Designing a minibinder against a GFA family protein

The surface that this binder covers is a patch of strands and surrounding loops on a GFA family protein from Pseudomonadota. The binder, 93 residues long, meets it mainly through its third and fourth helices and a C-terminal tail. All structures and binding outcomes here come from a model, and none has been measured.

Target sequence: MEQAMNAIEGGCACGAVRYRSNSAPVFSLHCHCRQCQRISGTGHASLFGLPAASVVMTGDLKLHQLIADSGNRVSAGFCPQCGNPVMKRSSGHPDLLFLHAATLDDPAQFKADRVVWSASRPPWDHIDPDLPCD

Starting binder: GIRKILKAVLKMLIEINEIDEKKLKKQRKIVKILLKDPESKKHYALYVDLHSFLKKYELIFKKKFGKKYVSKILRELNDFIFKHFGIADFMSQ

In silico complex, binder last:
Amino acid sequence: MEQAMNAIEGGCACGAVRYRSNSAPVFSLHCHCRQCQRISGTGHASLFGLPAASVVMTGDLKLHQLIADSGNRVSAGFCPQCGNPVMKRSSGHPDLLFLHAATLDDPAQFKADRVVWSASRPPWDHIDPDLPCD
Amino acid sequence: GIRKILKAVLKMLIEINEIDEKKLKKQRKIVKILLKDPESKKHYALYVDLHSFLKKYELIFKKKFGKKYVSKILRELNDFIFKHFGIADFMSQ
Repeated sequence: MEQAMNAIEGGCACGAVRYRSNSAPVFSLHCHCRQCQRISGTGHASLFGLPAASVVMTGDLKLHQLIADSGNRVSAGFCPQCGNPVMKRSSGHPDLLFLHAATLDDPAQFKADRVVWSASRPPWDHIDPDLPCD
Repeated sequence: GIRKILKAVLKMLIEINEIDEKKLKKQRKIVKILLKDPESKKHYALYVDLHSFLKKYELIFKKKFGKKYVSKILRELNDFIFKHFGIADFMSQ
């Protein structure tokens, strides 16, 4: 019998938006960029990336469009019913979908493997000092 | 480099018996395609698929081939994909 990680399941606070994937995250990170801070409402966003094709999502997300430094269109998806940020997609990376770790049914499934945009970290937002930073 | 990592991954995919053979056959095919042109930008989806597969079965690989060895391979593959395909741009200002 194979021993694989459990399926990933989550959704917004009100339950109107749900997702599931049988794939494992390719990336798991804390991002301190200013856009991530504003979207998450704290000093960073904790995000994990899945193969986009592996994610089954139900319910309707509303999208807010952002422009990356590269000119790529980044879509920040949130539940319009409760406001909860759920996902991010990028026109430059169509095969990946990032999800906010705080929407996981089991938050312990998230383990960051890197920190990005660490120079933008506010002084009150503490991070694990052992994580690789850019 | 990345060729060394892909060869190590292929060897693990050939030697492991604890995962369904149909799934392993698919992943060995992916690695063989990647080895023909490891730095091609058109291989983005194949790298994502491969890395996600290795992470899904990570504990099985670690048990068979050693925790430190597998962790190094996975970290190096992850770092290559993140840098080569510009994943940091995904979370830019």

Each variant is made from the working design, the best so far, and compared with it. Substitutions are always in the binder.

1. Asp20 to Tyr, Tyr57 to Lys and Phe90 to Ile together give a poorer predicted binder. Loop residue Asp20 and helix 3 residue Tyr57 both hydrogen-bond to target Glu2, whereas neither replacement keeps a steady contact. In the tail, Ile90 still lies against target Arg89, Ser90 and Phe98 but no longer reaches His93. Either site could account for the loss, and the starting design stays.

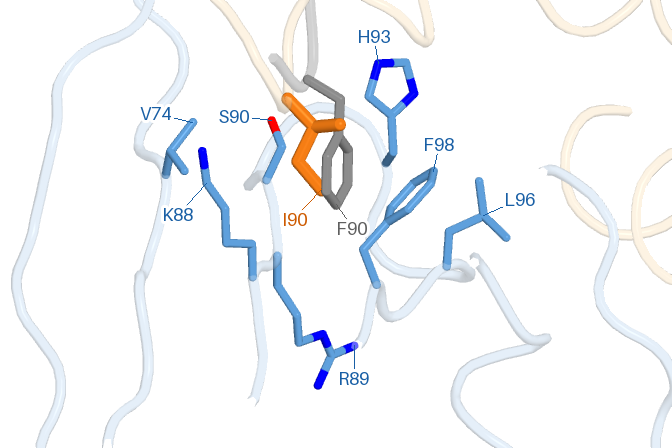
Phe90 to Ile near target Lys88, Arg89, Ser90, His93 and Phe98, with the old side chain gray, the new one orange and target residues blue. Throughout, dashed lines are the polar contacts of just the one model drawn; the discussion ignores those that don't recur across predictions.

2. Asp79 to Asn with Gln93 to Val produces a large predicted loss. In the working design, Asp79 of helix 4 forms a salt bridge with target Arg114, and the terminal Gln93 hydrogen-bonds to target Arg34, Gln35 and Ser120. The model cannot place the variant reliably, so its contacts are unknown. Removing both a charge and a polar side chain may loosen separate anchors, and neither substitution is kept.

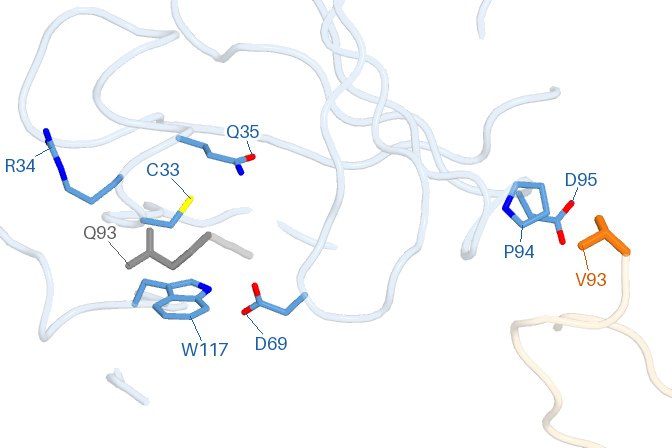
Gln93 to Val near target Cys33, Arg34, Gln35 and Trp117, with the variant superimposed on the earlier design's pose.

3. Glu18 to Leu with Ser92 to Glu is predicted to be deleterious. Loop position 18 only grazes target Glu2 either way. In the tail, Ser92 hydrogen-bonds to the backbone of target Asp69, while the longer Glu92 bonds to Ser70 instead. Helix 3 meanwhile loses contacts with target Pro51, His93 and Asp95, so the new bonding may come at a cost elsewhere. The pair is dropped.

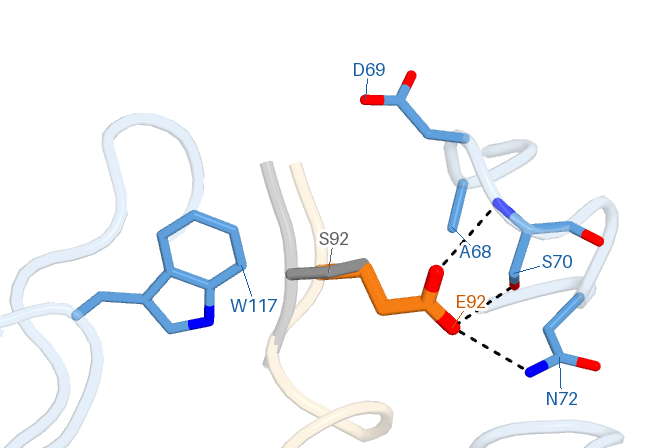
Ser92 to Glu beside target Ala68, Asp69 and Ser70.

4. Combining His51 to Trp, Ile81 to Asn and Phe82 to Tyr yields a predicted loss. Trp51 in helix 3 extends from target Val26 to Phe27, and Tyr82 in helix 4 adds target Leu29. However, Asn81 puts a polar amide against target Phe27, and binder Ser52 loses its hydrogen bond to the backbone of target Ala24. These costs may outweigh the added contact, and the variant is set aside.

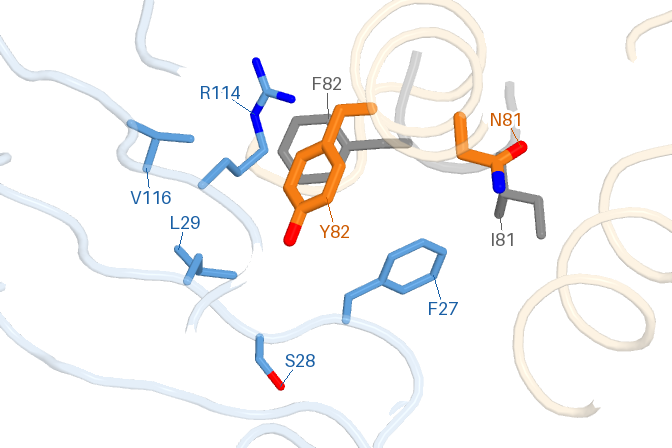
Phe82 to Tyr and Ile81 to Asn near target Phe27, Leu29, Arg114 and Val116.

5. Asn78 to Gln, Gly86 to Asn and Met91 to Phe make a better predicted binder. In helix 4, the longer Gln78 keeps the hydrogen bonds to target Arg114 and the Val26 backbone and also reaches Asp113. Tail residue 86 bonds to target His93 through its backbone, as before. Phe91 occupies methionine's hydrophobic site among target Leu29, Cys31, Leu47 and Phe98, and adds Val116. Longer reach and fuller packing are both plausible causes, and all three substitutions enter the working design.

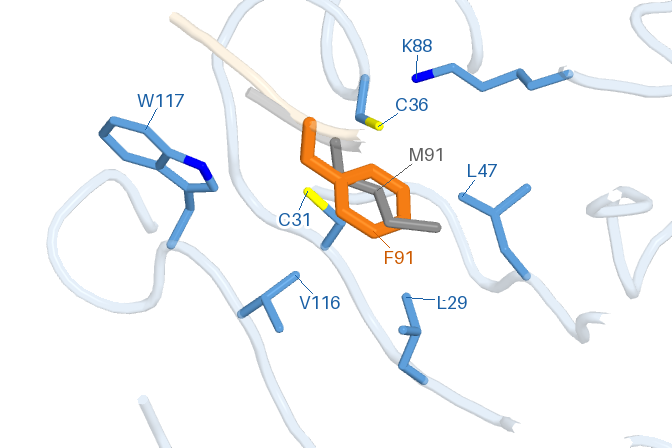
Met91 to Phe among target Leu29, Cys31, Leu47, Val116 and Trp117.

6. His51 to Phe, on its own, is predicted to be beneficial. Histidine here touches target Val26 and hydrogen-bonds to its backbone, and phenylalanine keeps only the nonpolar contact. Binder Tyr44 and Val48, on the same helix, now reach target Leu96. A hydrophobic ring of this size apparently seats helix 3 well enough to make up for the bond. Phe51 is carried forward.

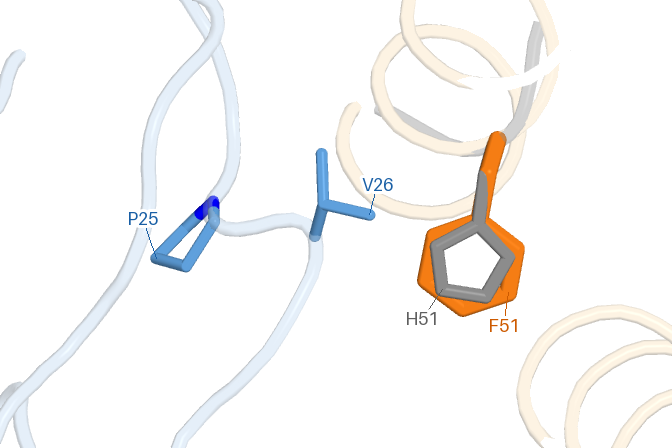
His51 to Phe beside target Pro25 and Val26.

7. Gln78 to Asn with Phe90 to Ile gives a much poorer predicted binder. No trustworthy model of the complex emerges. In the working design, Gln78 reaches target Asp113, and Phe90 lies among target Lys88, Arg89, Ser90, His93 and Phe98. Shrinking both side chains may weaken helix 4 and the tail at once. Both original residues stay.

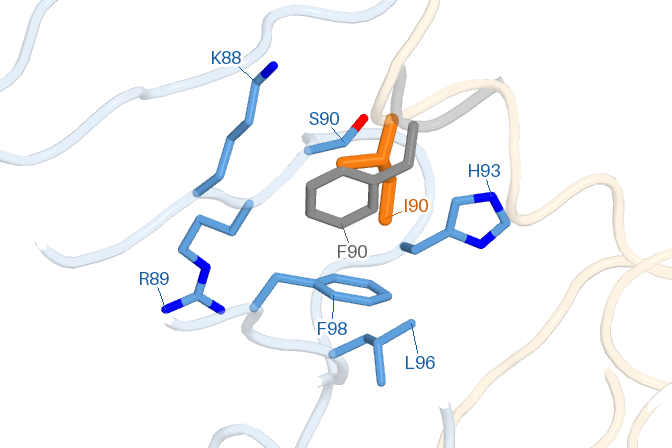
Phe90 to Ile near target Lys88, Ser90, His93 and Phe98.

8. Val48 to Ile, Ala88 to Lys and Asp89 to Glu are together predicted to be neutral. Ile48 adds target Val26 to its neighbors Pro51 and Leu96. In the tail, Lys88 engages target Trp117, which alanine scarcely reaches, and forms a salt bridge with Asp134, while position 89 stays against target Ser70. Binder Phe91 loses target Val116, which may offset the additions. The working design is unchanged.

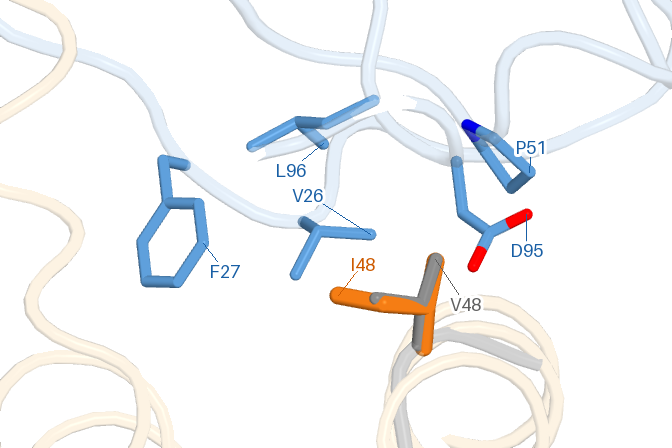
Val48 to Ile near target Val26, Pro51 and Leu96.

9. Glu18 to Met makes no appreciable predicted difference. Glutamate only brushes target Met1 and Glu2, while methionine rests against Met1. Chain ends are often mobile, so this contact may be worth little. Glu18 remains.

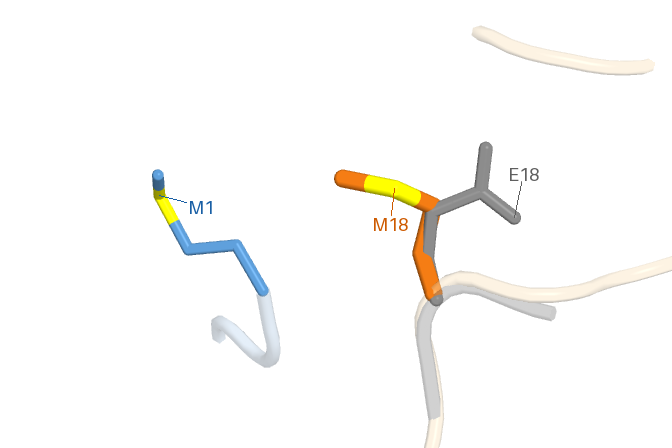
Glu18 to Met beside target Met1.

10. Phe82 to Gln, Ile87 to Gln and Gln93 to Arg bring a large predicted loss. Gln82 hydrogen-bonds to target Arg114 but gives up Val116, and Gln87 in the tail bonds to target His93 but leaves Phe27. Arg93 loses the hydrogen bonds to target Arg34, Asp69 and Ser120 and makes only glancing contact. The new polar bonds seem poor compensation for lost hydrophobic packing and a loosened tail end. None is adopted.

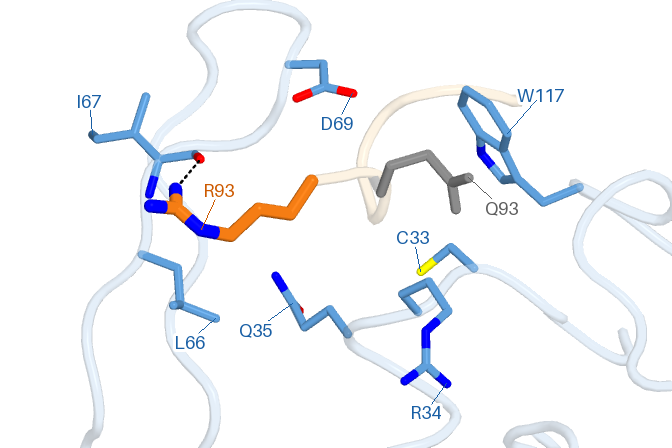
Gln93 to Arg near target Arg34, Gln35, Asp69 and Trp117.

11. Ile14 to Asn is predicted to be neutral. This helix 1 position makes no lasting contact with the target as either residue, which probably explains the indifference. Ile14 is retained.

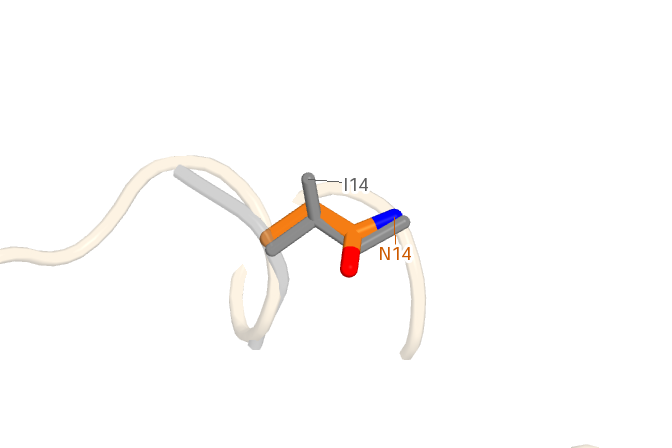
Ile14 to Asn, with no target residue close enough to draw.

12. Val48 to Arg is predicted to be deleterious. Valine sits between target Pro51 and Leu96, whereas arginine leaves Leu96 and forms a salt bridge and a hydrogen bond with Asp95. Binder Tyr44, a helical turn away, loses target His93, Asp95 and Leu96. The long charged side chain appears to disrupt more packing than its salt bridge repays, so Val48 stays.

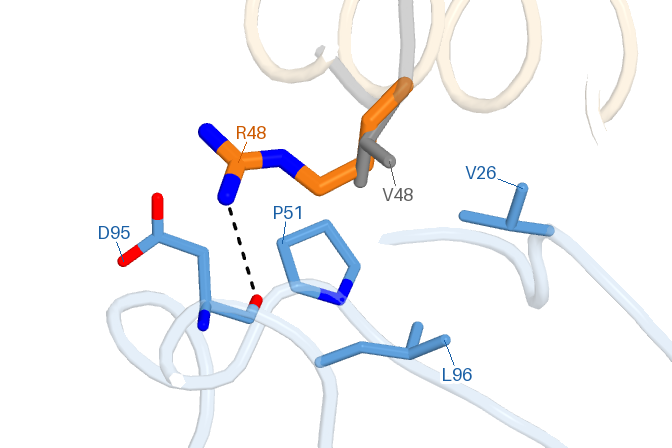
Val48 to Arg near target Pro51, Asp95 and Leu96.

13. Arg75 to Lys, Gln78 to Asn and Asp89 to Leu give a poorer predicted binder. Helix 4 loses its hydrogen bonds to target Asp113, since Lys75 makes no stable contact and Asn78 falls short. Leu89 also largely withdraws from target Ser70. As in variant 7, shortening Gln78 accompanies a loss, though it is again not isolated. The working design stands.

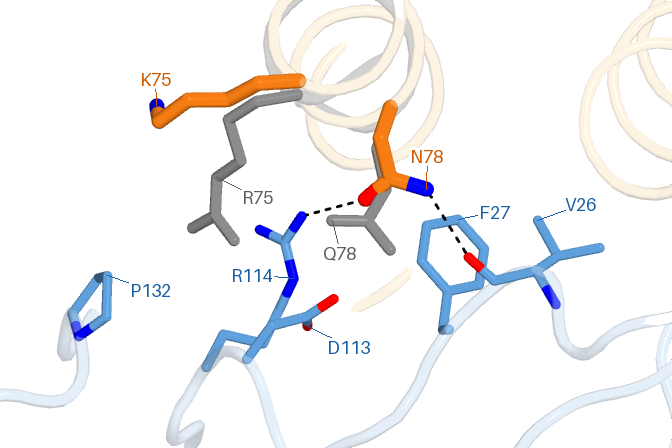
Gln78 to Asn and Arg75 to Lys near target Val26, Phe27, Asp113 and Arg114.

14. Val48 to Ile, this time alone, gives neither a predicted gain nor a loss. Isoleucine keeps target Pro51 and trades Leu96 for Val26, with some rearrangement around target His93. Read with variants 8 and 12, this suggests that either branched hydrophobic residue suits the site. Val48 is kept.

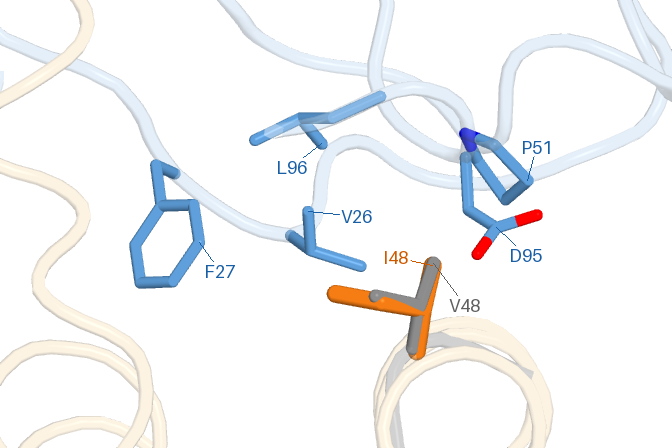
Val48 to Ile among target Val26, Pro51 and Leu96.

15. Phe90 to Tyr leaves predicted binding about the same. The ring keeps its neighbors and adds target Leu96, and the hydroxyl hydrogen-bonds to the target backbone at Lys88 and Leu96. Binder Gln93 loses its bond to target Asp69. The cost of stripping water from the hydroxyl may cancel what it earns, and Phe90 remains.

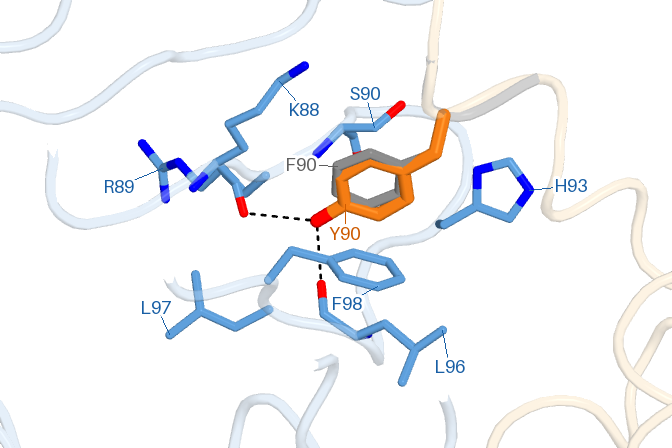
Phe90 to Tyr among target Lys88, His93, Leu96 and Phe98.

16. Tyr44 to Met with Ile87 to Met yields a predicted gain. Met44 in helix 3 keeps target His93 and Leu96 but lets go of Asp95. Met87 keeps target Phe27 and His93 and extends to Leu96 and Phe98, while binder Asp89 gains hydrogen bonds to target Ser70 and Asn72. Flexible methionines may fit this hydrophobic patch more closely, though their contributions cannot be separated. Both join the working design.

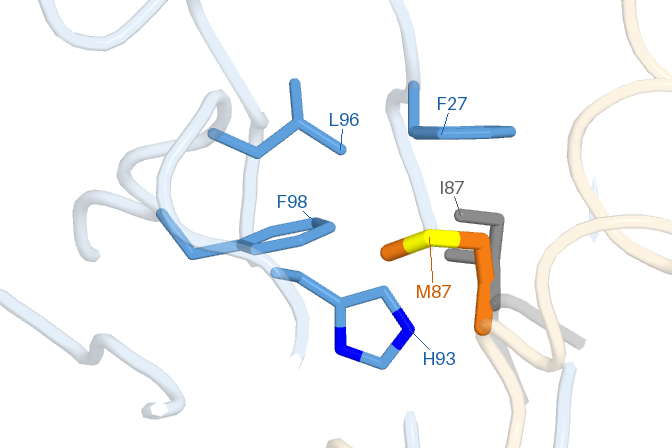
Ile87 to Met among target Phe27, His93, Leu96 and Phe98.

The best design overall is variant 16, a far better predicted binder than the start, with a confidently modelled interface. It carries Met44, Phe51, Gln78, Asn86, Met87 and Phe91.

Final binder: GIRKILKAVLKMLIEINEIDEKKLKKQRKIVKILLKDPESKKHMALYVDLFSFLKKYELIFKKKFGKKYVSKILRELQDFIFKHFNMADFFSQ

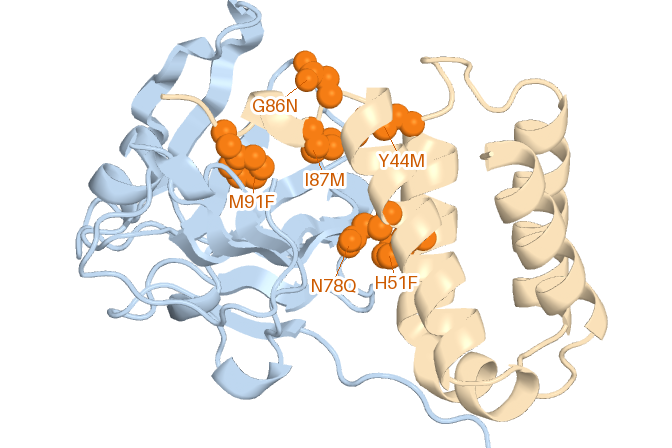
The final complex, with the target pale blue, the binder pale orange and the side chains that differ from the start as orange spheres.

The predictions favor a binder that covers the target's nonpolar patch with well-fitting hydrophobic side chains. In helix 3, that means Phe51 against target Val26, the only gain traced to a single substitution, and Val or Ile at 48 beside target Pro51. Binder Ile81 and Phe82 cover target Phe27, and Met44 and Met87 meet target His93 and Leu96. In the tail, Phe or Tyr suits position 90 beside target Phe98, and Phe91 fills the site formed by target Leu29, Cys31, Leu47 and Val116.

Around this core, the predictions favor keeping polar anchors: binder Tyr57 to target Glu2, Gln78 and Asp79 to the target's Asp113 and Arg114 region, and Gln93 to target Arg34 and Ser120. They argue against Arg at 48 and, on the weaker evidence of combined substitutions, against polar residues at 81, 82 and 87, smaller side chains at 78 and 90, and replacing Gln93. An extra hydrogen bond or salt bridge brings no predicted benefit in these variants when it displaces good packing.